Target, an HD domain-containing protein: MNNEKNISRFEAELAKIQRPGMDKLMEYIKKSDFYTAPASTKYHLSTPGGLLQHSLNVLDALRGLLLWNQNESRWEYLAAGKVVDTIPDESVTIMALLHDICKTYFYGTSTRNVKNEQTGRWEKMPFYTVNDRMPLGHGPKSAMIIKQYTSLTNQEMYAIWHHMGFNGDRDNDAAVGQSIEQYPAVLALQTADMMASRFMESEQENRELFTDHPAPDTAGEWADAPVTGEPDFQEAPSLMEGA

Starting minibinder: MSFADMSKEELIRRVKEAQEKMPESVRPNGSYDEAQIRSMSKRELVQAYFKQIFLMFLDYFEKYRR

All structures and rankings here were computational predictions of the interface, and none was checked by experiment.

The first candidate made two replacements, R43M and V46L, in the starting design, which served as the initial reference. Both old residues sat in binder helix 3 and rested against target F199. The candidate ranked far lower. No reliable bound pose emerged, so contacts could not show which replacement was responsible.

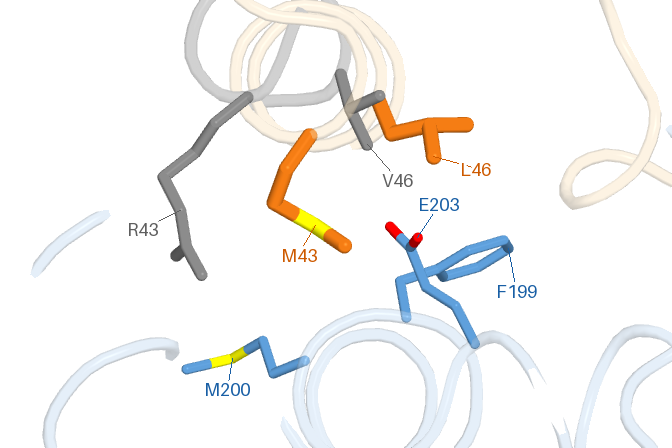
R43M and V46L near target F199, M200 and E203, with old side chains in gray, new ones in orange and target residues in blue. Here and below, any dashes link polar atoms that lie close in one sampled model; the text follows the consensus of the predictions, so the two can differ.

F50H and L55Q came next, also in helix 3. Binder F50 lay against target M194 and M195, while L55 only grazed target L78. This pair ranked lower than the reference and could not be placed with confidence. Both replacements added polarity, and histidine may have suited the two methionines less well than phenylalanine did.

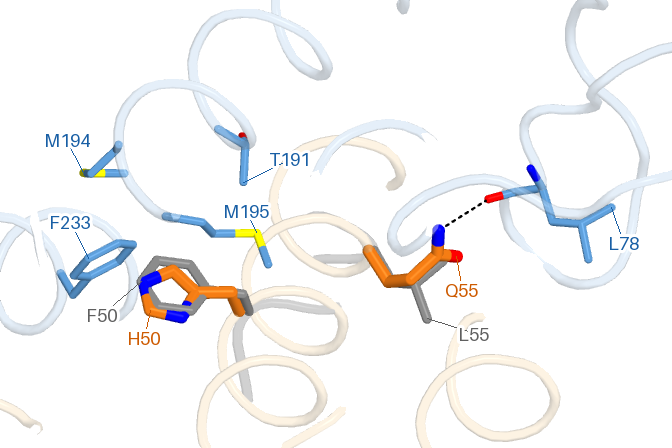
F50H and L55Q with target L78, T191, M194, M195 and F233.

F57P replaced a helix 3 ring that contacted target L187, F233 and L239. The result was a far lower rank, with no dependable pose. Proline lacks the backbone NH needed for a helical hydrogen bond, so it probably distorted the helix that presented most of the binder's interface.

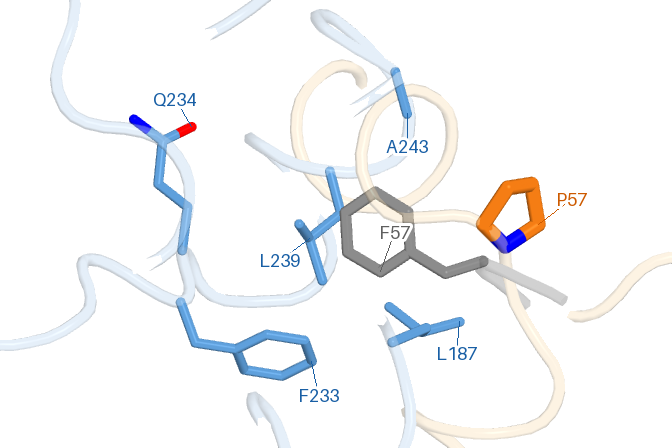
F57P laid onto the reference pose, with target L187, F233 and L239.

Near the end of helix 3, R65P replaced an arginine that formed a salt bridge with target D85, hydrogen bonded to the backbone of target V84 and E181, and touched target P184. It ranked far below the reference, and its placement was uncertain. Proline could supply neither the charge nor the hydrogen bond donors, and may also have disturbed the last helical turn.

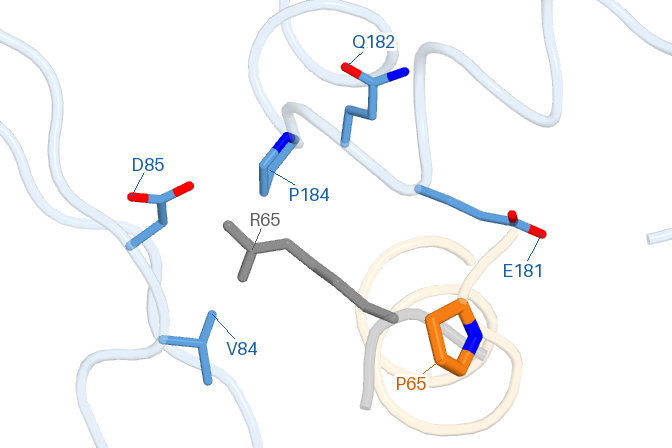
R65P laid onto the reference pose, with target V84, D85, E181 and P184.

K51F exchanged a helix 3 lysine that lightly brushed target G64 and L65. The candidate ranked lower and yielded no trustworthy pose. One possibility is that a rigid ring could not fit where the slender, flexible lysine had.

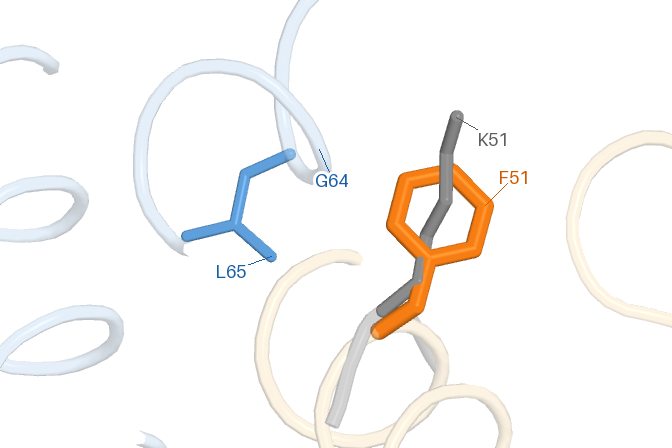
K51F beside target G64 and L65.

F61L and E62R altered neighbours in helix 3. Binder F61 leaned on target I180 and E181, and binder E62 on target V84. Together they ranked lower, leaving the binding geometry unresolved. The loss of aromatic surface, the charge reversal or both could have been the cause.

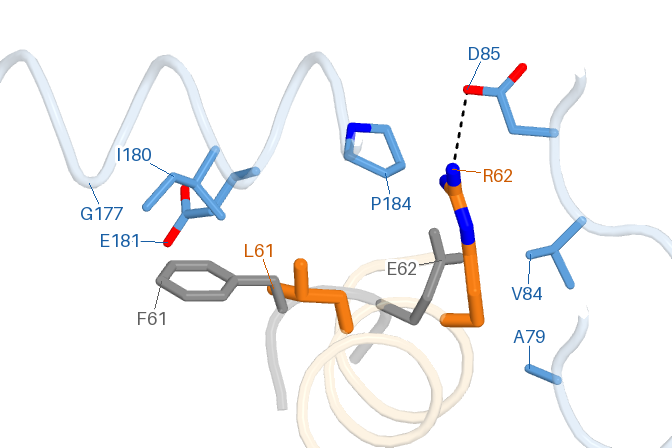
F61L and E62R with target V84, D85, I180 and E181.

M56L changed a helix 3 methionine that had no consistent contact with the target. It ranked about level with the reference and was not kept. Leucine made no lasting contact either, which probably explained the indifference. The pose shifted, with binder E62 reaching target A79 and binder F57 leaving target L239.

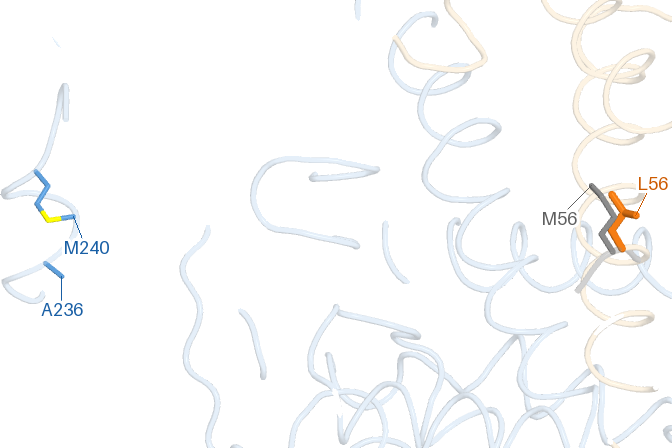
M56L with target A236 and M240.

R43M was then tried alone, replacing the arginine that lay against target F199. The rank was essentially unchanged, and the reference stood. Methionine kept the F199 contact and added target M200, while binder F57 lost target L239 and binder R65 lost its hydrogen bond to target V84. A long nonpolar chain apparently sufficed here, which pointed to V46L, alone or in combination, as the first candidate's problem.

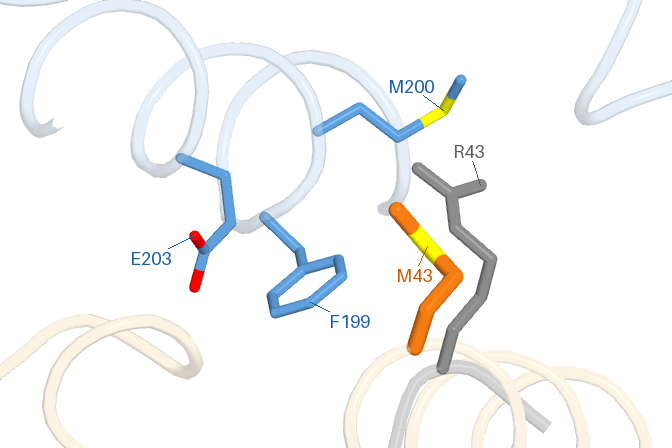
R43M with target F199, M200 and E203.

N29Y was paired with M56F. Binder N29, in a loop, only skimmed target L78 and G81, and M56 had no regular partner on the target. This candidate ranked higher and became the reference. In a shifted pose, Y29 lay across target L78 and A79 and hydrogen bonded to the G81 backbone, and binder F57 gained target M240. F56 still made no steady contact. Tyrosine, offering both a broad ring and a hydroxyl, seemed the likelier contributor, although it was not tested alone.

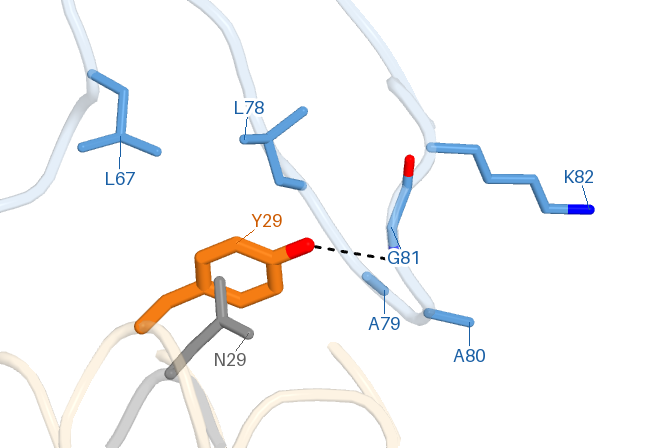
N29Y with target L67, L78, A79 and G81.

F54M and F61W changed two rings of helix 3. Binder F54 sat among target L65, Y77, L187 and A188, while F61 now met target G177, I180, E181 and M240. The pair ranked far lower than the new reference, without a credible pose. Methionine may have filled its hydrophobic site less well, or tryptophan may have been too bulky for its own.

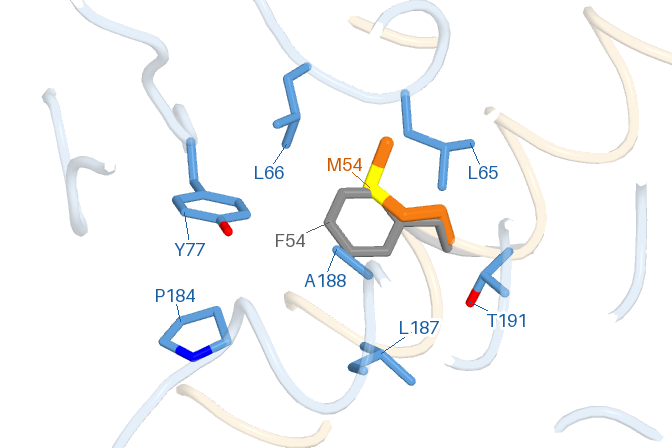
F54M laid onto the reference pose, with target L65, Y77, L187 and A188.

Another candidate combined S25I with F54E. Binder loop residue S25 touched target A80 and shared a backbone-to-backbone hydrogen bond with it, and F54 occupied the same hydrophobic site. A far lower rank followed, and no pose could be trusted. Burying a carboxylate among nonpolar side chains is costly and was a plausible cause, though the branched isoleucine could also have upset the loop.

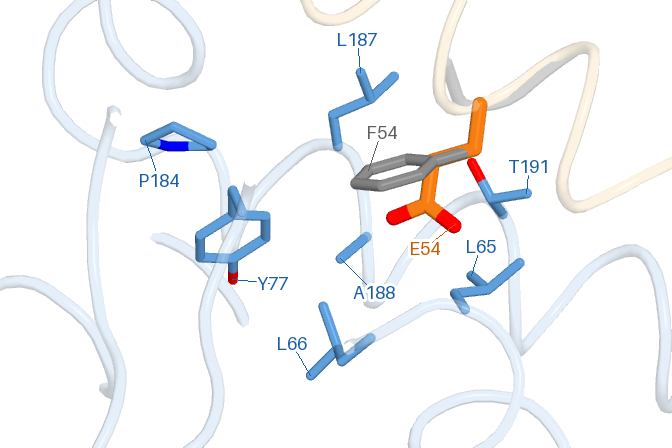
F54E laid onto the reference pose, with target L65, Y77, L187 and A188.

Y64R replaced a tyrosine near the end of helix 3 that rested on target E181. It ranked higher and was carried forward. Arginine preserved that contact and added a salt bridge to E181. Binder R65 meanwhile lost its salt bridge to target D85, its hydrogen bond to target V84 and its contact with target P184. The new charge pair apparently outweighed those losses.

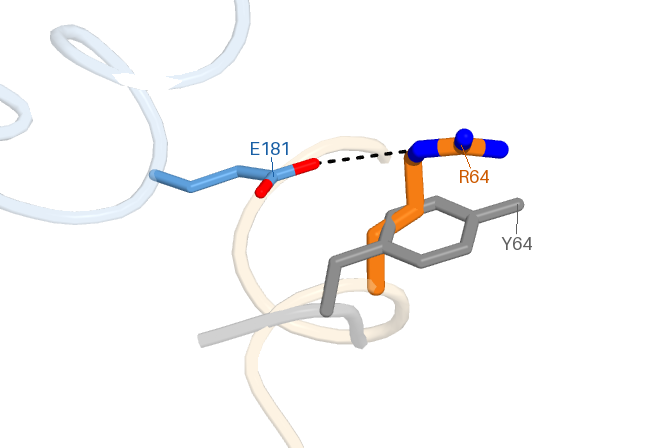
Y64R beside target E181.

Y29S and F50V were made together. Binder Y29 had covered target L78 and A79 and bonded to the G81 backbone, and binder F50 had pressed on target M194 and M195. The candidate ranked far below the reference. Serine held no stable contact, valine reached only M195, and the pose moved, with binder K51 losing target L65. Both small side chains probably left target surface uncovered, but their shares of the loss could not be separated.

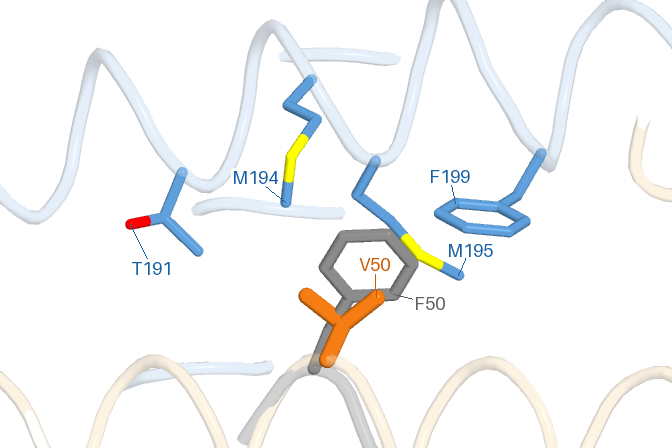
F50V with target T191, M194, M195 and F199.

Q52S and E62L both fell in helix 3, where Q52 had no persistent target contact and E62 touched target V84. Ranking higher, this candidate became the reference. S52 stayed out of contact, and L62 still met V84. Binder R65 regained its salt bridge to target D85 and bonded to the backbone of target Q182, while binder S25 stopped packing against target A80. Leucine plausibly suited the valine better than a glutamate placed near acidic D85, although Q52S may have contributed.

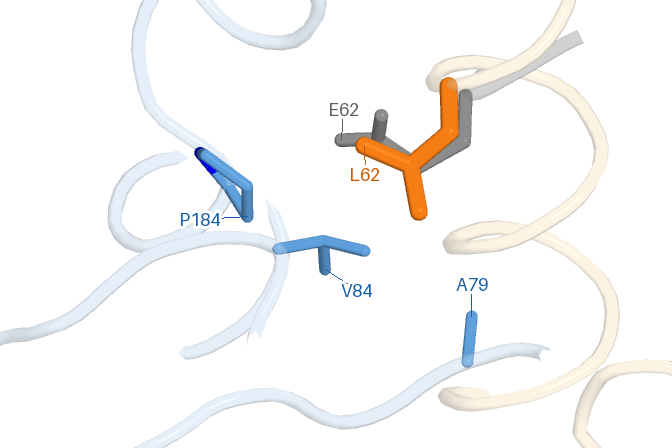
E62L with target A79, V84 and P184.

A4E was combined with L62E. Binder A4, in the N-terminal loop, made only glancing contact with target F199, and L62 rested on target V84. The candidate ranked lower. E4 merely brushed target S202 and E203, and E62 kept the V84 contact. Binder R65 lost its bond to target Q182, though binder S25 and F54 picked up target A80 and T191, respectively. The result fitted a preference for leucine at position 62, but repulsion between E4 and target E203 was also possible.

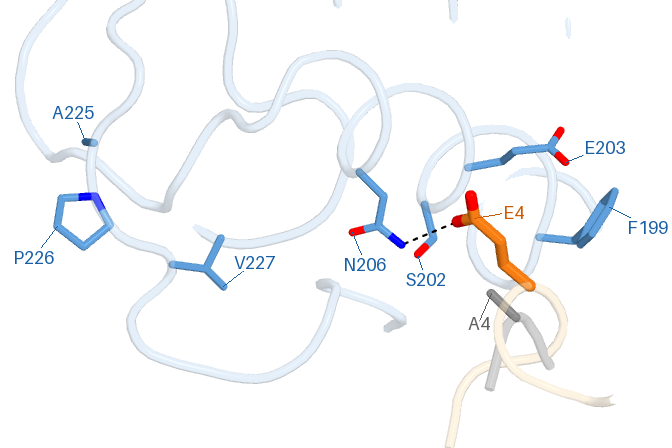
A4E with target F199, S202 and E203.

F54V, on its own, replaced the ring seated among target L65, Y77, L187 and A188. It ranked far lower, and the binder had no convincing placement. Valine was probably too short to fill the site, and its branching also suits a helix poorly. This isolated a sensitivity at position 54 that the paired replacements had only suggested.

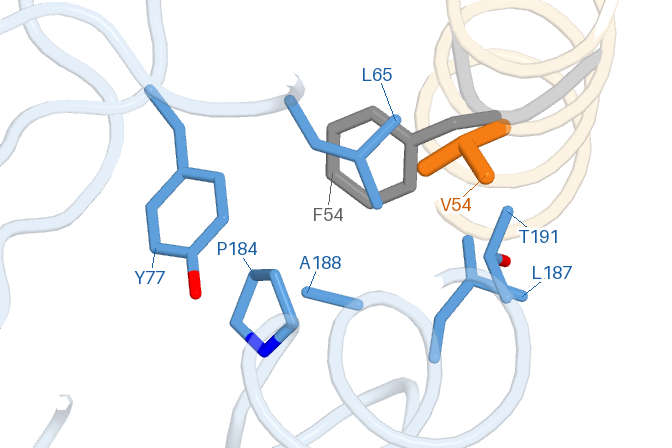
F54V laid onto the reference pose, with target L65, Y77, L187 and A188.

V26D and R64H replaced a loop valine lying on target A79 and the arginine paired with target E181. This combination ranked far lower. H64 scarcely reached E181 and made no salt bridge. D26 kept the A79 contact and bonded to the backbone of target A80, but binder S25 lost its own bond there. Binder Y29 slid from target L78 and A79 to A80 and G81, and binder F54 gained target T191. Either the rearranged loop contacts or the missing charge pair could have explained the drop.

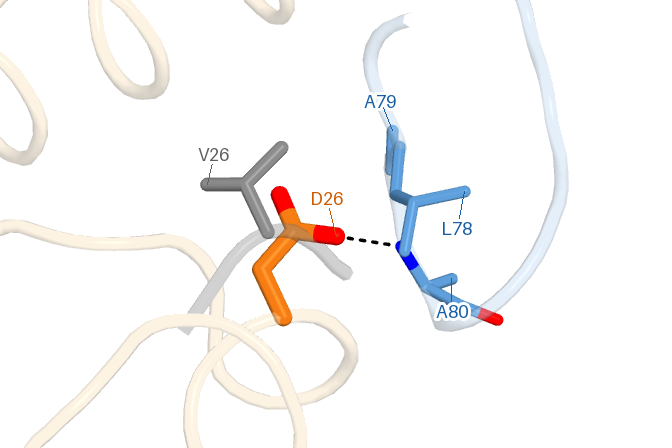
V26D with target L78, A79 and A80.

F56M and F57R changed adjacent helix 3 rings, of which F56 had no steady partner and F57 contacted target L187, A236 and M240. The candidate ranked about the same as the reference and was not adopted. M56 made no lasting contact, while R57 lay against target L187 and L239. Arginine's long aliphatic stem may have stood in for the ring, suggesting that F57P had suffered mainly from its effect on the backbone.

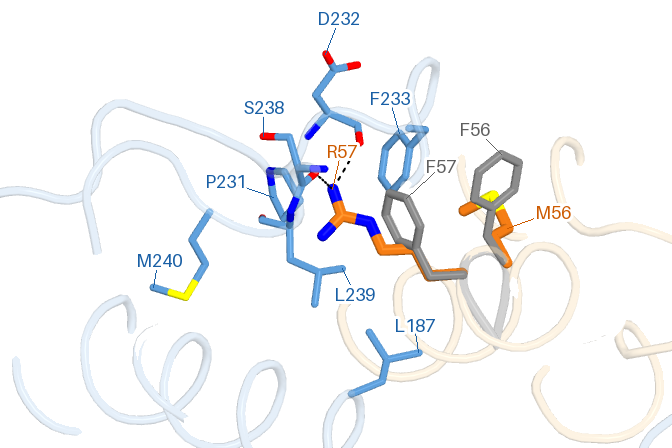
F57R and F56M with target L187, F233, L239 and M240.

The best design overall carried N29Y, Q52S, M56F, E62L and Y64R. It ranked far higher than the start, and its interface was predicted with confidence.

Its sequence was: MSFADMSKEELIRRVKEAQEKMPESVRPYGSYDEAQIRSMSKRELVQAYFKSIFLFFLDYFLKRRR

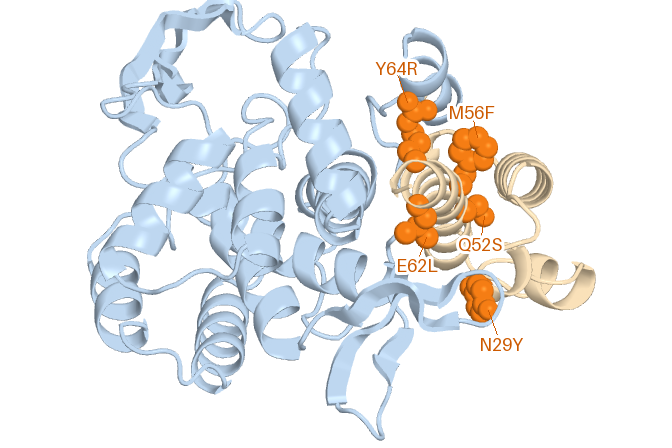
The whole final complex, with the target in pale blue, the binder in pale orange and side chains that differ from the start as orange spheres.

Against this target, the predictions favored a helix with a broad hydrophobic face. Binder F54, among target L65, Y77, L187 and A188, was the clearest requirement. Phenylalanine also appeared preferable at binder position 50, against target T191, M194 and M195, and at 61, against target G177 and I180, though that evidence came from paired replacements. So did the support for binder V46 on target F199 and binder L62 on target V84. Binder position 43 accepted methionine, 57 accepted arginine alongside F56M, and 56 seemed permissive.

Around that face, the predictions favored arginines at binder positions 64 and 65, paired with target E181 and D85. They also favored a loop fitted to target residues 78 to 81, with a backbone hydrogen bond from binder S25, a nonpolar V26 and a tyrosine at 29. The changes to avoid, by these rankings, were proline in helix 3, phenylalanine at 51 and a small side chain at 54, and probably also charge at 26 or 54, leucine at 46, and smaller side chains at 29 or 50.